# Tuning a helical minibinder against an archaeal SRPBCC family protein

The binder covers a largely nonpolar surface of its target, an SRPBCC family protein from Archaea. A helical stretch rich in aliphatic side chains forms one part of the site, two adjacent tryptophans form another, and a tyrosine and several charged residues provide a polar patch.

Target sequence: MPIPATRVTVDSVDVSTVVYVSPAEVYEFLMDFPGYARYSKYLTDVEQRGDGTPGTQYALRFAWWKLSYTARSEVVAVDPPDQIDWKITKDLDATGRWRITSLPEERPEDEDHATEVRLTVNFDPGSASSSALDLPRLVSMDWVIEKVKPLIQEEAERVVERIVADLEGRRRDVELTIHTSPDAV

Starting binder, 70 residues in three helices: SLIYYIIVQFLAAQAEDAINGGDDEEDKKRLKKIKEILEYILKAAEENGMEDSKFGQFVRYVYEANFGDN

Structure prediction before any mutation:
């Protein structure tokens, strides 16, 4: 790759999909962070402190195989039904946004709505703490990341399919759109 | 760092899921990909003197649990 620094600076996520329910229904689903645990086998529990308004805090417990990790987040701002802003408050500086946009031009004739749901997450990779157990940067982690990305995308699509099935009341294939800009890659 | 542990844990969970999913071709392709990634990580850990670290031992454990003897 002619610009390795660009690949090691993957400090953002920008993905979207289209669902066939109203923006208000999407907003109500996305504000129910504890409900996310029903759709991912790896997110086992979410504790909530607050009512979903700005300042609400969450502890999200993940379990993968033998590792348990608790992430912590806080709702920063909301603009119902269009937007939810949140941040990670433990171990990593990251900000995220759910953006919800009516997309009537994408509406199938037999559906009442088409709504784009877009997730952006921005990371500060230098914000991770350096620790005595910090592993050396492996020379070819770009290769590992490139090989893992399709597995992550497939898992994310399975999660979204489960969510869509509950929201729309029927199963269908879903496709995640990954928004890559030249400056972000 | 934490990202390396998350990646390996994710791979372990994906391998377990594919093994439990039966013998279809997509699960076999996924397992082969996971095996290649773990072998690469194991080699990188050895080359950086990390095979005896908690990370290196964890990756070895994951690999042997899912791909041992092959």
């Amino acid at each position: 790759m002619p610009i390795p620094a660009t690949r090691v600076t993957v400090d953002s996520v920008d993905v979207s999909t289209v669902v066939y329910v109203s923006p208000a229904e999407v907003y109500e689903f996305l504000m129910d962070f504890p409900g996310y645990a029903r759709y991912s086998k790896y997110l086992t529990d979410v504790e909530q402190r607050g009512d979903g308004t700005p300042g609400t805090q969450y502890a999200l417990r993940f379990a993968w195989w033998k590792l348990s990790y608790t992430a912590r987040s806080e709702v920063v701002a909301v603009d119902p039904p269009d937007q939810i802003d949140w941040k990670i408050t433990k171990d990593l500086d990251a900000t995220g946004r759910w953006r919800i946009t009516s997309l009537p031009e994408e509406r199938p004739e037999d559906e009442d709505h088409a709504t784009e749901v877009r997730l952006t997450v921005n990371f500060d990779p230098g914000s991770a703490s350096s620790s005595a157990l910090d592993l050396p940067r492996l020379v070819s982690m770009d290769w590992v990341i490139e090989k893992v990305k399709p597995l992550i995308q497939e898992e994310a699509e399975r999660v979204v399919e489960r969510i869509v099935a509950d929201l729309e009341g029927r199963r269908r294939d879903v496709e995640l759109t990954i928004h890559t800009s030249p400056d972000a890659v | 760092s934490l990202i390396y542990y998350i990646i390996v844990q994710f791979l372990a969970a994906q391998a377990e899921d594919a093994i439990n999913g039966g013998d279809d071709e997509e699960d076999k392709k996924r397992l082969k990909k996971i095996k290649e990634i773990l072998e690469y990580i194991l080699k990188a850990a050895e080359e950086n003197g990390m095979e005896d670290s908690k990370f290196g031992q964890f990756v070895r454990y994951v690999y042997e649990a899912n791909f041992g003897d092959n």

Binder helix 1 reaches from target Trp64 and Leu67 to Val148 and Leu151, and meets the polar patch at Lys41, Tyr42 and Glu155. Helix 2 lies along target Ser140 to Leu151, while helix 3 rests mainly on target Trp65.

All structures and outcomes here are computed predictions, not measurements.

## Round 1: Q9G, A13D, Y40H

The Q9G, A13D, Y40H variant is predicted to be a better binder than the starting design. Binder Asp13 keeps alanine's packing against target Tyr42, adding a hydrogen bond to it and a salt bridge to Lys41. Gly9 gives up glutamine's hydrogen bonds to the target backbone at Lys66 and Leu67. His40 stays against target Ser140 and Trp143 but loses the Ser140 hydrogen bond and the Val144 contact.

Elsewhere, binder Ile7 gains target Val148, and binder Arg30 pairs with Glu154. The aspartate plausibly offsets the lost bonds, though its effect is not isolated. All three changes carry forward as the current lead.

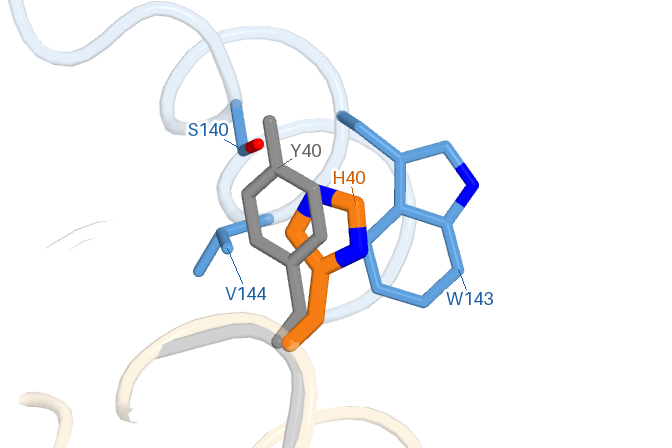
Y40H beside target Ser140, Trp143 and Val144, with the old side chain gray, the new one orange and target residues blue. Dashes in these pictures mark polar contacts in a single prediction; the description keeps to bonds found in a majority of the models.

## Round 2: E16I, A65L

Predicted binding for E16I with A65L: about equal to that of the current lead. Binder Ile16 packs against target Trp65, which glutamate only grazes, and Leu65 contacts the same ring as alanine does. Binder Asp13 trades its hydrogen bond with target Tyr42 for one with the Trp65 backbone, and binder Ile7 loses Val148. Gains and losses may cancel. Neither change is kept.

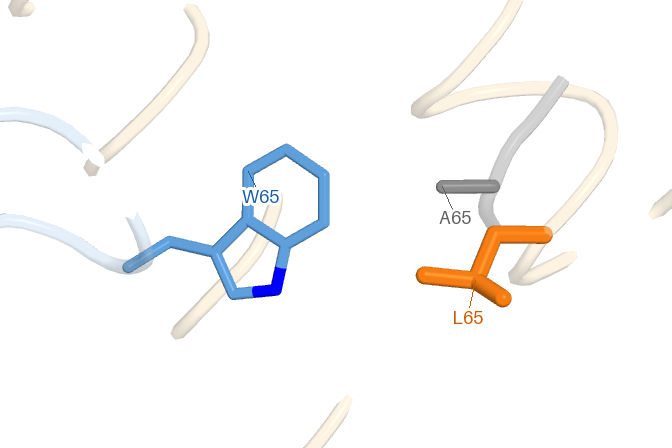
A65L on the binder, next to target Trp65.

## Round 3: I37F, A65V

Next come I37F and A65V. This binder is expected to bind far more weakly than the current lead. Phe37 retains isoleucine's contacts with target Trp143, Lys147 and Val148 and adds Val144, while binder Ile41 shifts from target Val144 to Val139. Binder Val65 still meets target Trp65. The larger ring may disturb the seating of helix 2, although the valine could also contribute.

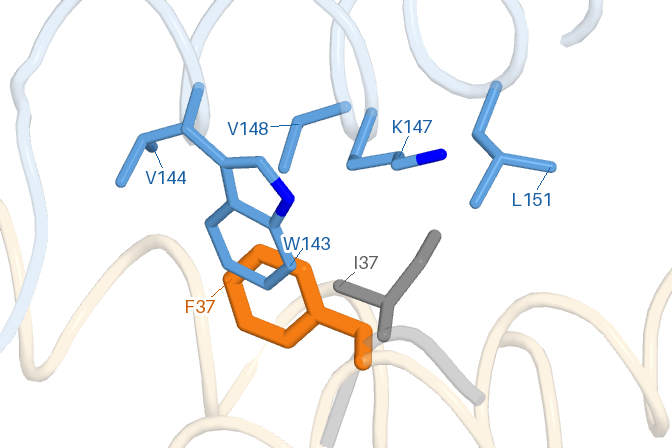
I37F among target Trp143, Val144, Lys147, Val148 and Leu151.

## Round 4: S1D, Q14R

Against this target, the S1D, Q14R variant is modelled as a much worse binder than the current lead. Binder Gln14 hydrogen-bonds to target Tyr42 and Glu155. Arginine keeps the first bond and forms a salt bridge with Glu155, but brings positive charge close to target Lys41 and Arg158. That repulsion may outweigh the new pair. Binder Asp1, like serine, only skims the target.

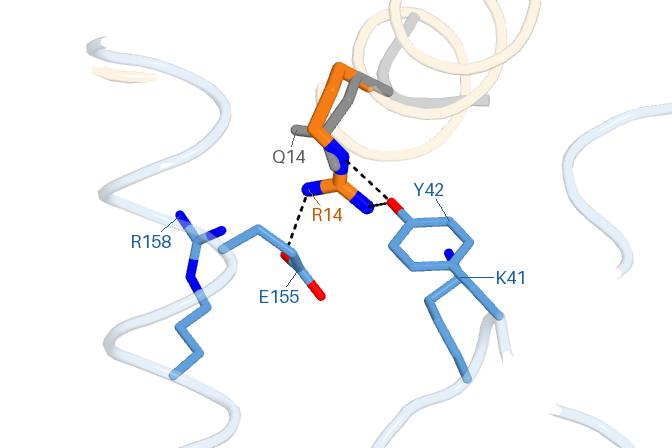
Q14R with target Lys41, Tyr42, Glu155 and Arg158.

## Round 5: F10T, I34Y

Computed binding for F10T with I34Y: far worse than that of the current lead. In the lead, binder Phe10 sits against target Tyr42, Leu151, Ile152 and Glu155, while Ile34 just brushes Leu151. The variant cannot be placed reliably, so its contacts are unknown. A small, polar threonine would probably leave the ring's space unfilled, but the added tyrosine may matter too.

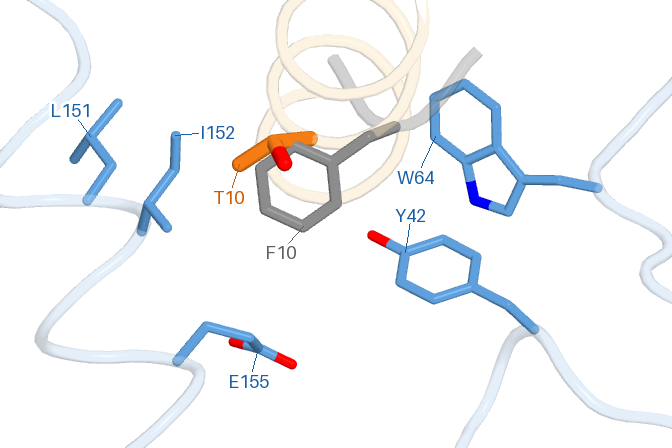
F10T amid target Tyr42, Trp64, Leu151, Ile152 and Glu155.

## Round 6: A44L, V62A

This round evaluates A44L and V62A. The variant is predicted to bind far more strongly than the current lead. Binder Ala44 hardly reaches target Leu138 and Ser140, whereas the longer leucine packs against Met141, a good nonpolar match. Binder Ala62 keeps valine's contact with target Trp65, and binder Ile6 gains Leu67.

Filling space at one position while relieving bulk at another may let the helices settle more closely. Both changes enter the current lead.

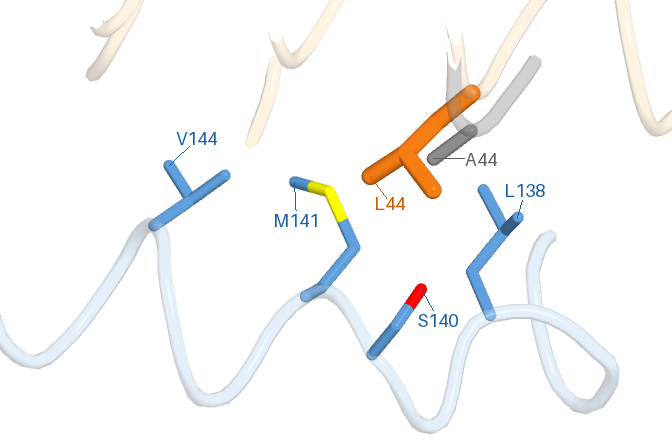
A44L near target Leu138, Ser140, Met141 and Val144.

## Round 7: S1N, D27N, A62V

The S1N, D27N, A62V variant is predicted to be a far poorer binder than the current lead. Neither new asparagine makes a lasting target contact. Binder Val62 still touches target Trp65, but the contact between binder Ile6 and target Leu67 disappears. This mirrors round 6 and suggests that position 62 needs to be small, without excluding an effect from the asparagines.

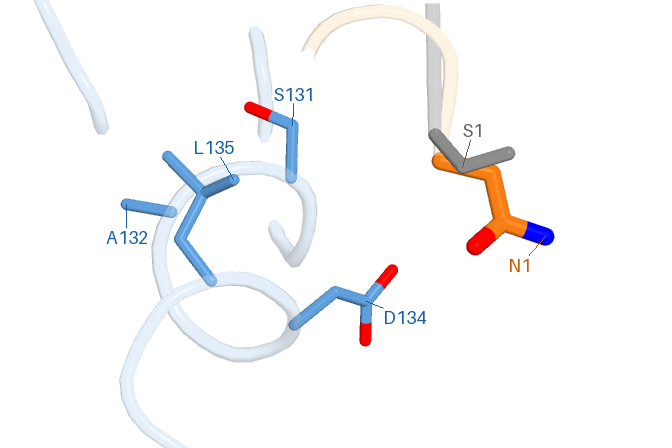
S1N near target Ser131, Ala132, Asp134 and Leu135.

## Round 8: S1E, G9D, A62V

Expected binding for S1E, G9D and A62V: much weaker than that of the current lead. No dependable bound arrangement emerges. In the lead, binder Gly9 lies just within reach of target Trp64 and Trp65, so aspartate could force a poorly solvated charge against these rings. Valine also returns at binder position 62, and neither effect can be separated from that of Glu1.

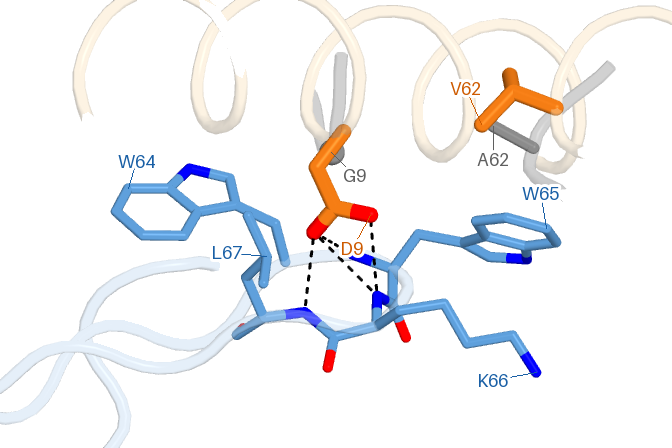
G9D and A62V beside target Trp64, Trp65, Lys66 and Leu67.

## Round 9: Y5V, R30F

Y5V and R30F are evaluated together. This binder is modelled as binding more weakly than the current lead. Binder Val5 preserves tyrosine's contact with target Leu67. Phe30 keeps arginine's packing on target Leu151 and removes a like charge near Arg158, but forfeits the Glu154 salt bridge. Binder Phe10 also loses target Val148. Arginine may suit this spot because it offers both a nonpolar stem and a charged tip.

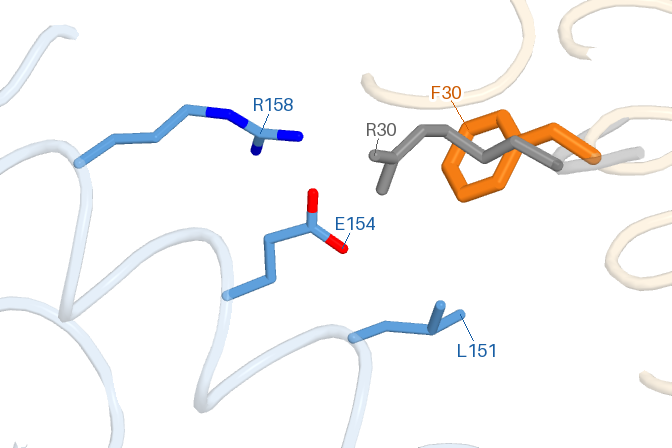
R30F with target Leu151, Glu154 and Arg158.

## Round 10: S1E, I3Y, D13A

For this target, the S1E, I3Y, D13A variant is computed to be a far worse binder than the current lead. Binder Ala13 rests on target Tyr42 and Trp65 but cannot supply aspartate's salt bridge or hydrogen bond. Binder Ile3 packs against the target's own Ile3, whereas its tyrosine replacement only grazes target Ile145. Binder Glu1 gains target Asp134, and binder Ile7 loses Val148. The missing polar bonds are a plausible cause, consistent with round 1, alongside the lost packing.

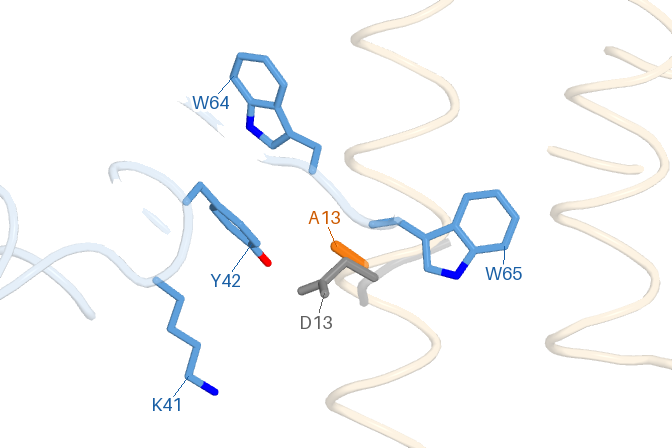
D13A facing target Lys41, Tyr42, Trp64 and Trp65.

## Round 11: S1Q, R30D, L44N

Modelled binding for S1Q, R30D and L44N: far below that of the current lead. Binder Asp30 replaces the salt bridge to target Glu154 with a like-charge approach, and binder Glu26 also comes near that glutamate. Asn44 loses leucine's packing on target Met141 and only brushes Leu138 and Ser140. Binder Gln1 gains contact with target Leu135, apparently too little to offset the repulsion and lost nonpolar cover.

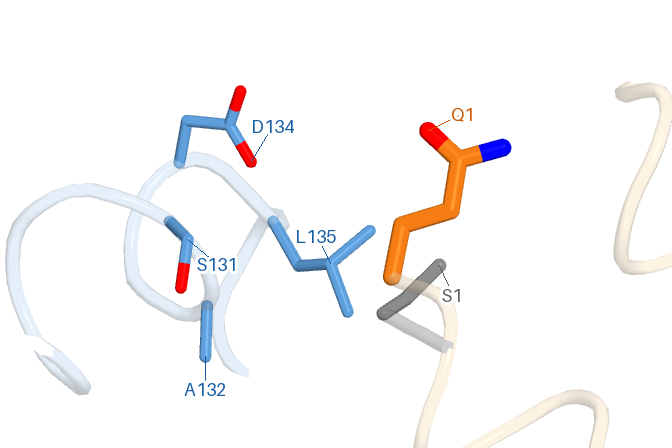
S1Q alongside target Ser131, Ala132, Asp134 and Leu135.

## Round 12: F10R, D17E, A62F

The changes here are F10R, D17E and A62F. This binder is predicted to bind much more weakly than the current lead. Its placement is too uncertain to read contacts from. Arg10 would put a charge where phenylalanine meets target Val148, Leu151 and Ile152. Phe62 could crowd target Trp65, and Glu17 lengthens the side chain that pairs with target Lys41. The first two seem the more disruptive on chemical grounds.

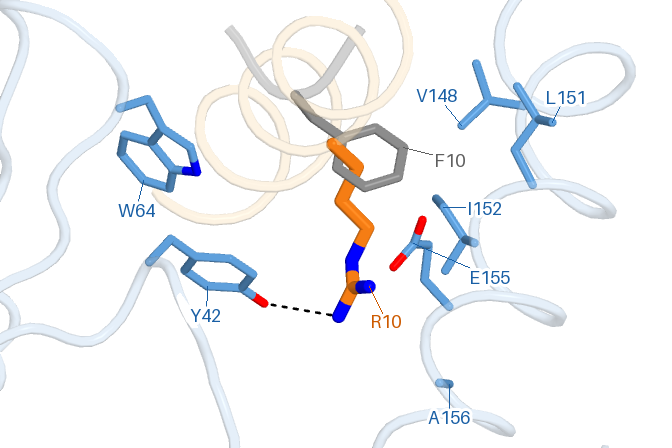
F10R among target Tyr42, Trp64, Val148, Leu151, Ile152 and Glu155.

## Round 13: S1A, D17G

The S1A, D17G variant is expected to be a worse binder than the current lead. Binder Ala1 makes only glancing contacts around target Leu135, much as serine does. Gly17 loses aspartate's salt bridge to target Lys41 and makes no stable contact in its place. That loss, perhaps with glycine's tendency to loosen a helix, is the likelier explanation.

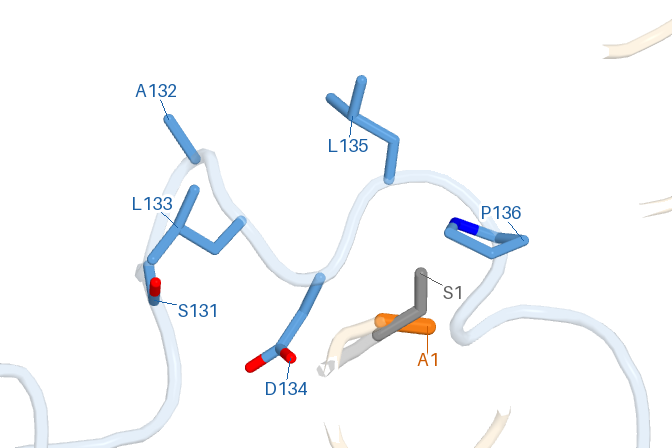
S1A beside the target stretch from Ser131 to Pro136.

## Round 14: S1Y, E16V

Predicted affinity for S1Y with E16V: far lower than that of the current lead. Binder Tyr1 gains packing on target Pro136, and Val16, like glutamate, scarcely meets target Trp65. Binder Ile7 loses target Val148, but that also happens in round 2 with no clear penalty. The contacts do not explain so large a drop.

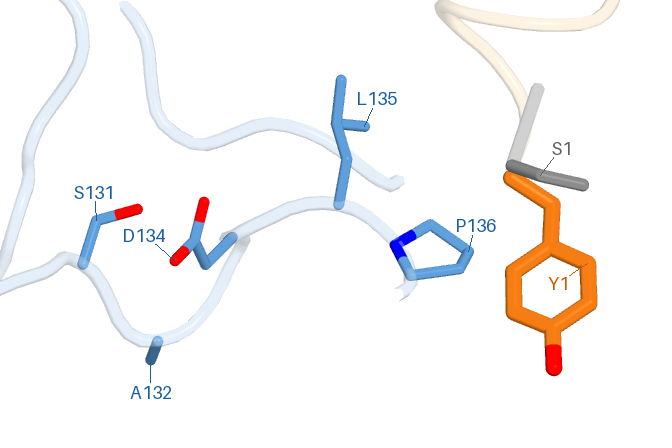
S1Y near target Asp134, Leu135 and Pro136.

## Round 15: M50D, A62I

Under evaluation are M50D and A62I. This binder is computed to bind far more weakly than the current lead. Asp50, in a binder loop, gives up methionine's faint contact with target Leu138. Binder Ile62 stays on target Trp65 and binder Phe58 gains Leu67, but binder Ile6 and Tyr61 lose target Leu67 and Lys66, respectively. As in round 7, a branched residue at 62 coincides with the Ile6 loss, suggesting that bulk here shifts nearby packing.

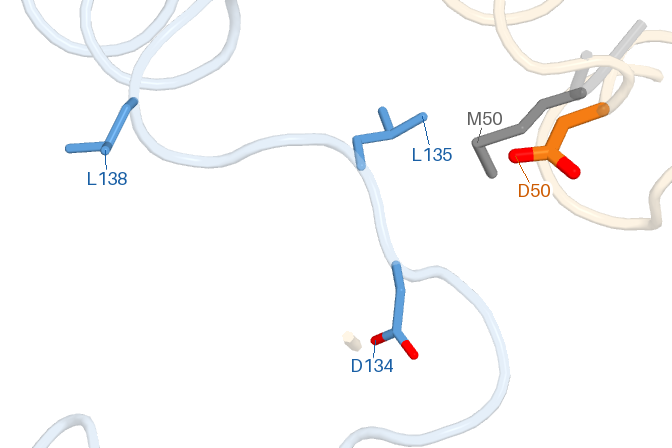
M50D with target Asp134, Leu135 and Leu138.

## Round 16: S1T, Y4L, I7V

Against the target, the S1T, Y4L, I7V variant is predicted to be a much poorer binder than the current lead. Binder Tyr4 spans target Leu135 and Met141, while leucine only just reaches Met141. Binder Val7 keeps the contact with target Val148 despite being shorter, and Thr1 has no persistent partner. Losing the broad aromatic surface is the most visible candidate, though trimming position 7 may add to it.

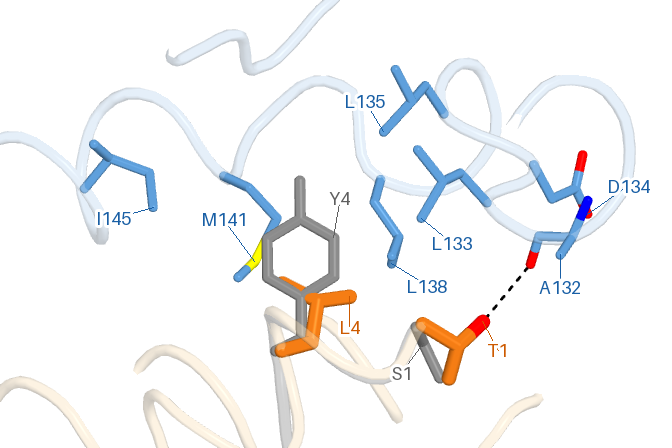
Y4L and S1T near target Asp134, Leu135, Leu138, Met141 and Ile145.

## Round 17: D13W, Q14H, R30T

Computed binding for D13W, Q14H and R30T: far worse than that of the current lead. Binder Trp13 spreads over target Lys41, Tyr42, Ala63, Trp64 and Trp65 but lacks aspartate's polar bonds. His14 touches target Leu151 instead of hydrogen-bonding to Tyr42 and Glu155, and Thr30 loses both target Leu151 and Glu154. Wider packing apparently cannot replace these matched charges and hydrogen bonds.

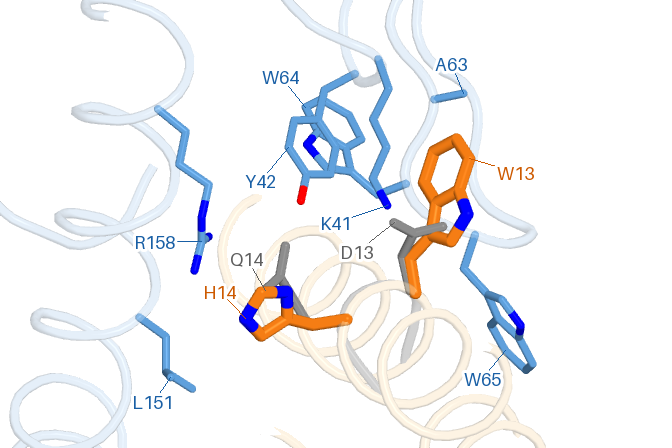
D13W and Q14H with target Lys41, Tyr42, Trp64, Trp65, Leu151 and Arg158.

## What the target wants from a binder

The best design is the round 6 variant, which carries Q9G, A13D, Y40H, A44L and V62A and is predicted to bind far better than the start.

Final sequence: SLIYYIIVGFLADQAEDAINGGDDEEDKKRLKKIKEILEHILKLAEENGMEDSKFGQFVRYAYEANFGDN

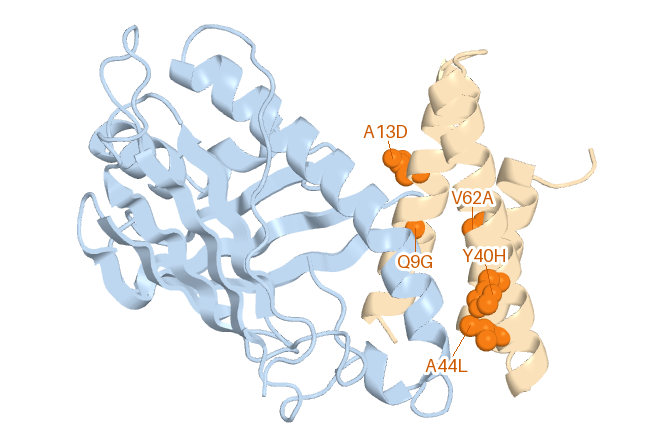
The final complex, with the target pale blue, the binder pale orange and side chains that differ from the start as orange spheres.

Every round combines changes, so preferences at single positions remain inferences. The predictions favor broad nonpolar cover of the target's helical stretch: binder Phe10 against Leu151 and Ile152, binder Ile7, Leu11 and Ile37 against Val148, and binder Tyr4 and Leu44 against Met141.

At the polar patch, they favor matched partners. Binder Asp13 and Asp17 pair with target Lys41, neutral binder Gln14 bonds to target Tyr42 and Glu155, and binder Arg30 pairs with target Glu154. Beside target Trp64 and Trp65, they favor small residues at binder positions 9 and 62, here glycine and alanine.

The predictions disfavor variants that put a polar or charged residue at binder position 10, enlarge 62, place positive charge at 14 or negative charge at 30, or remove the acids at 13 and 17. Extra contact from an aromatic ring at binder position 1, 13 or 37 brings no predicted gain in the combinations tried.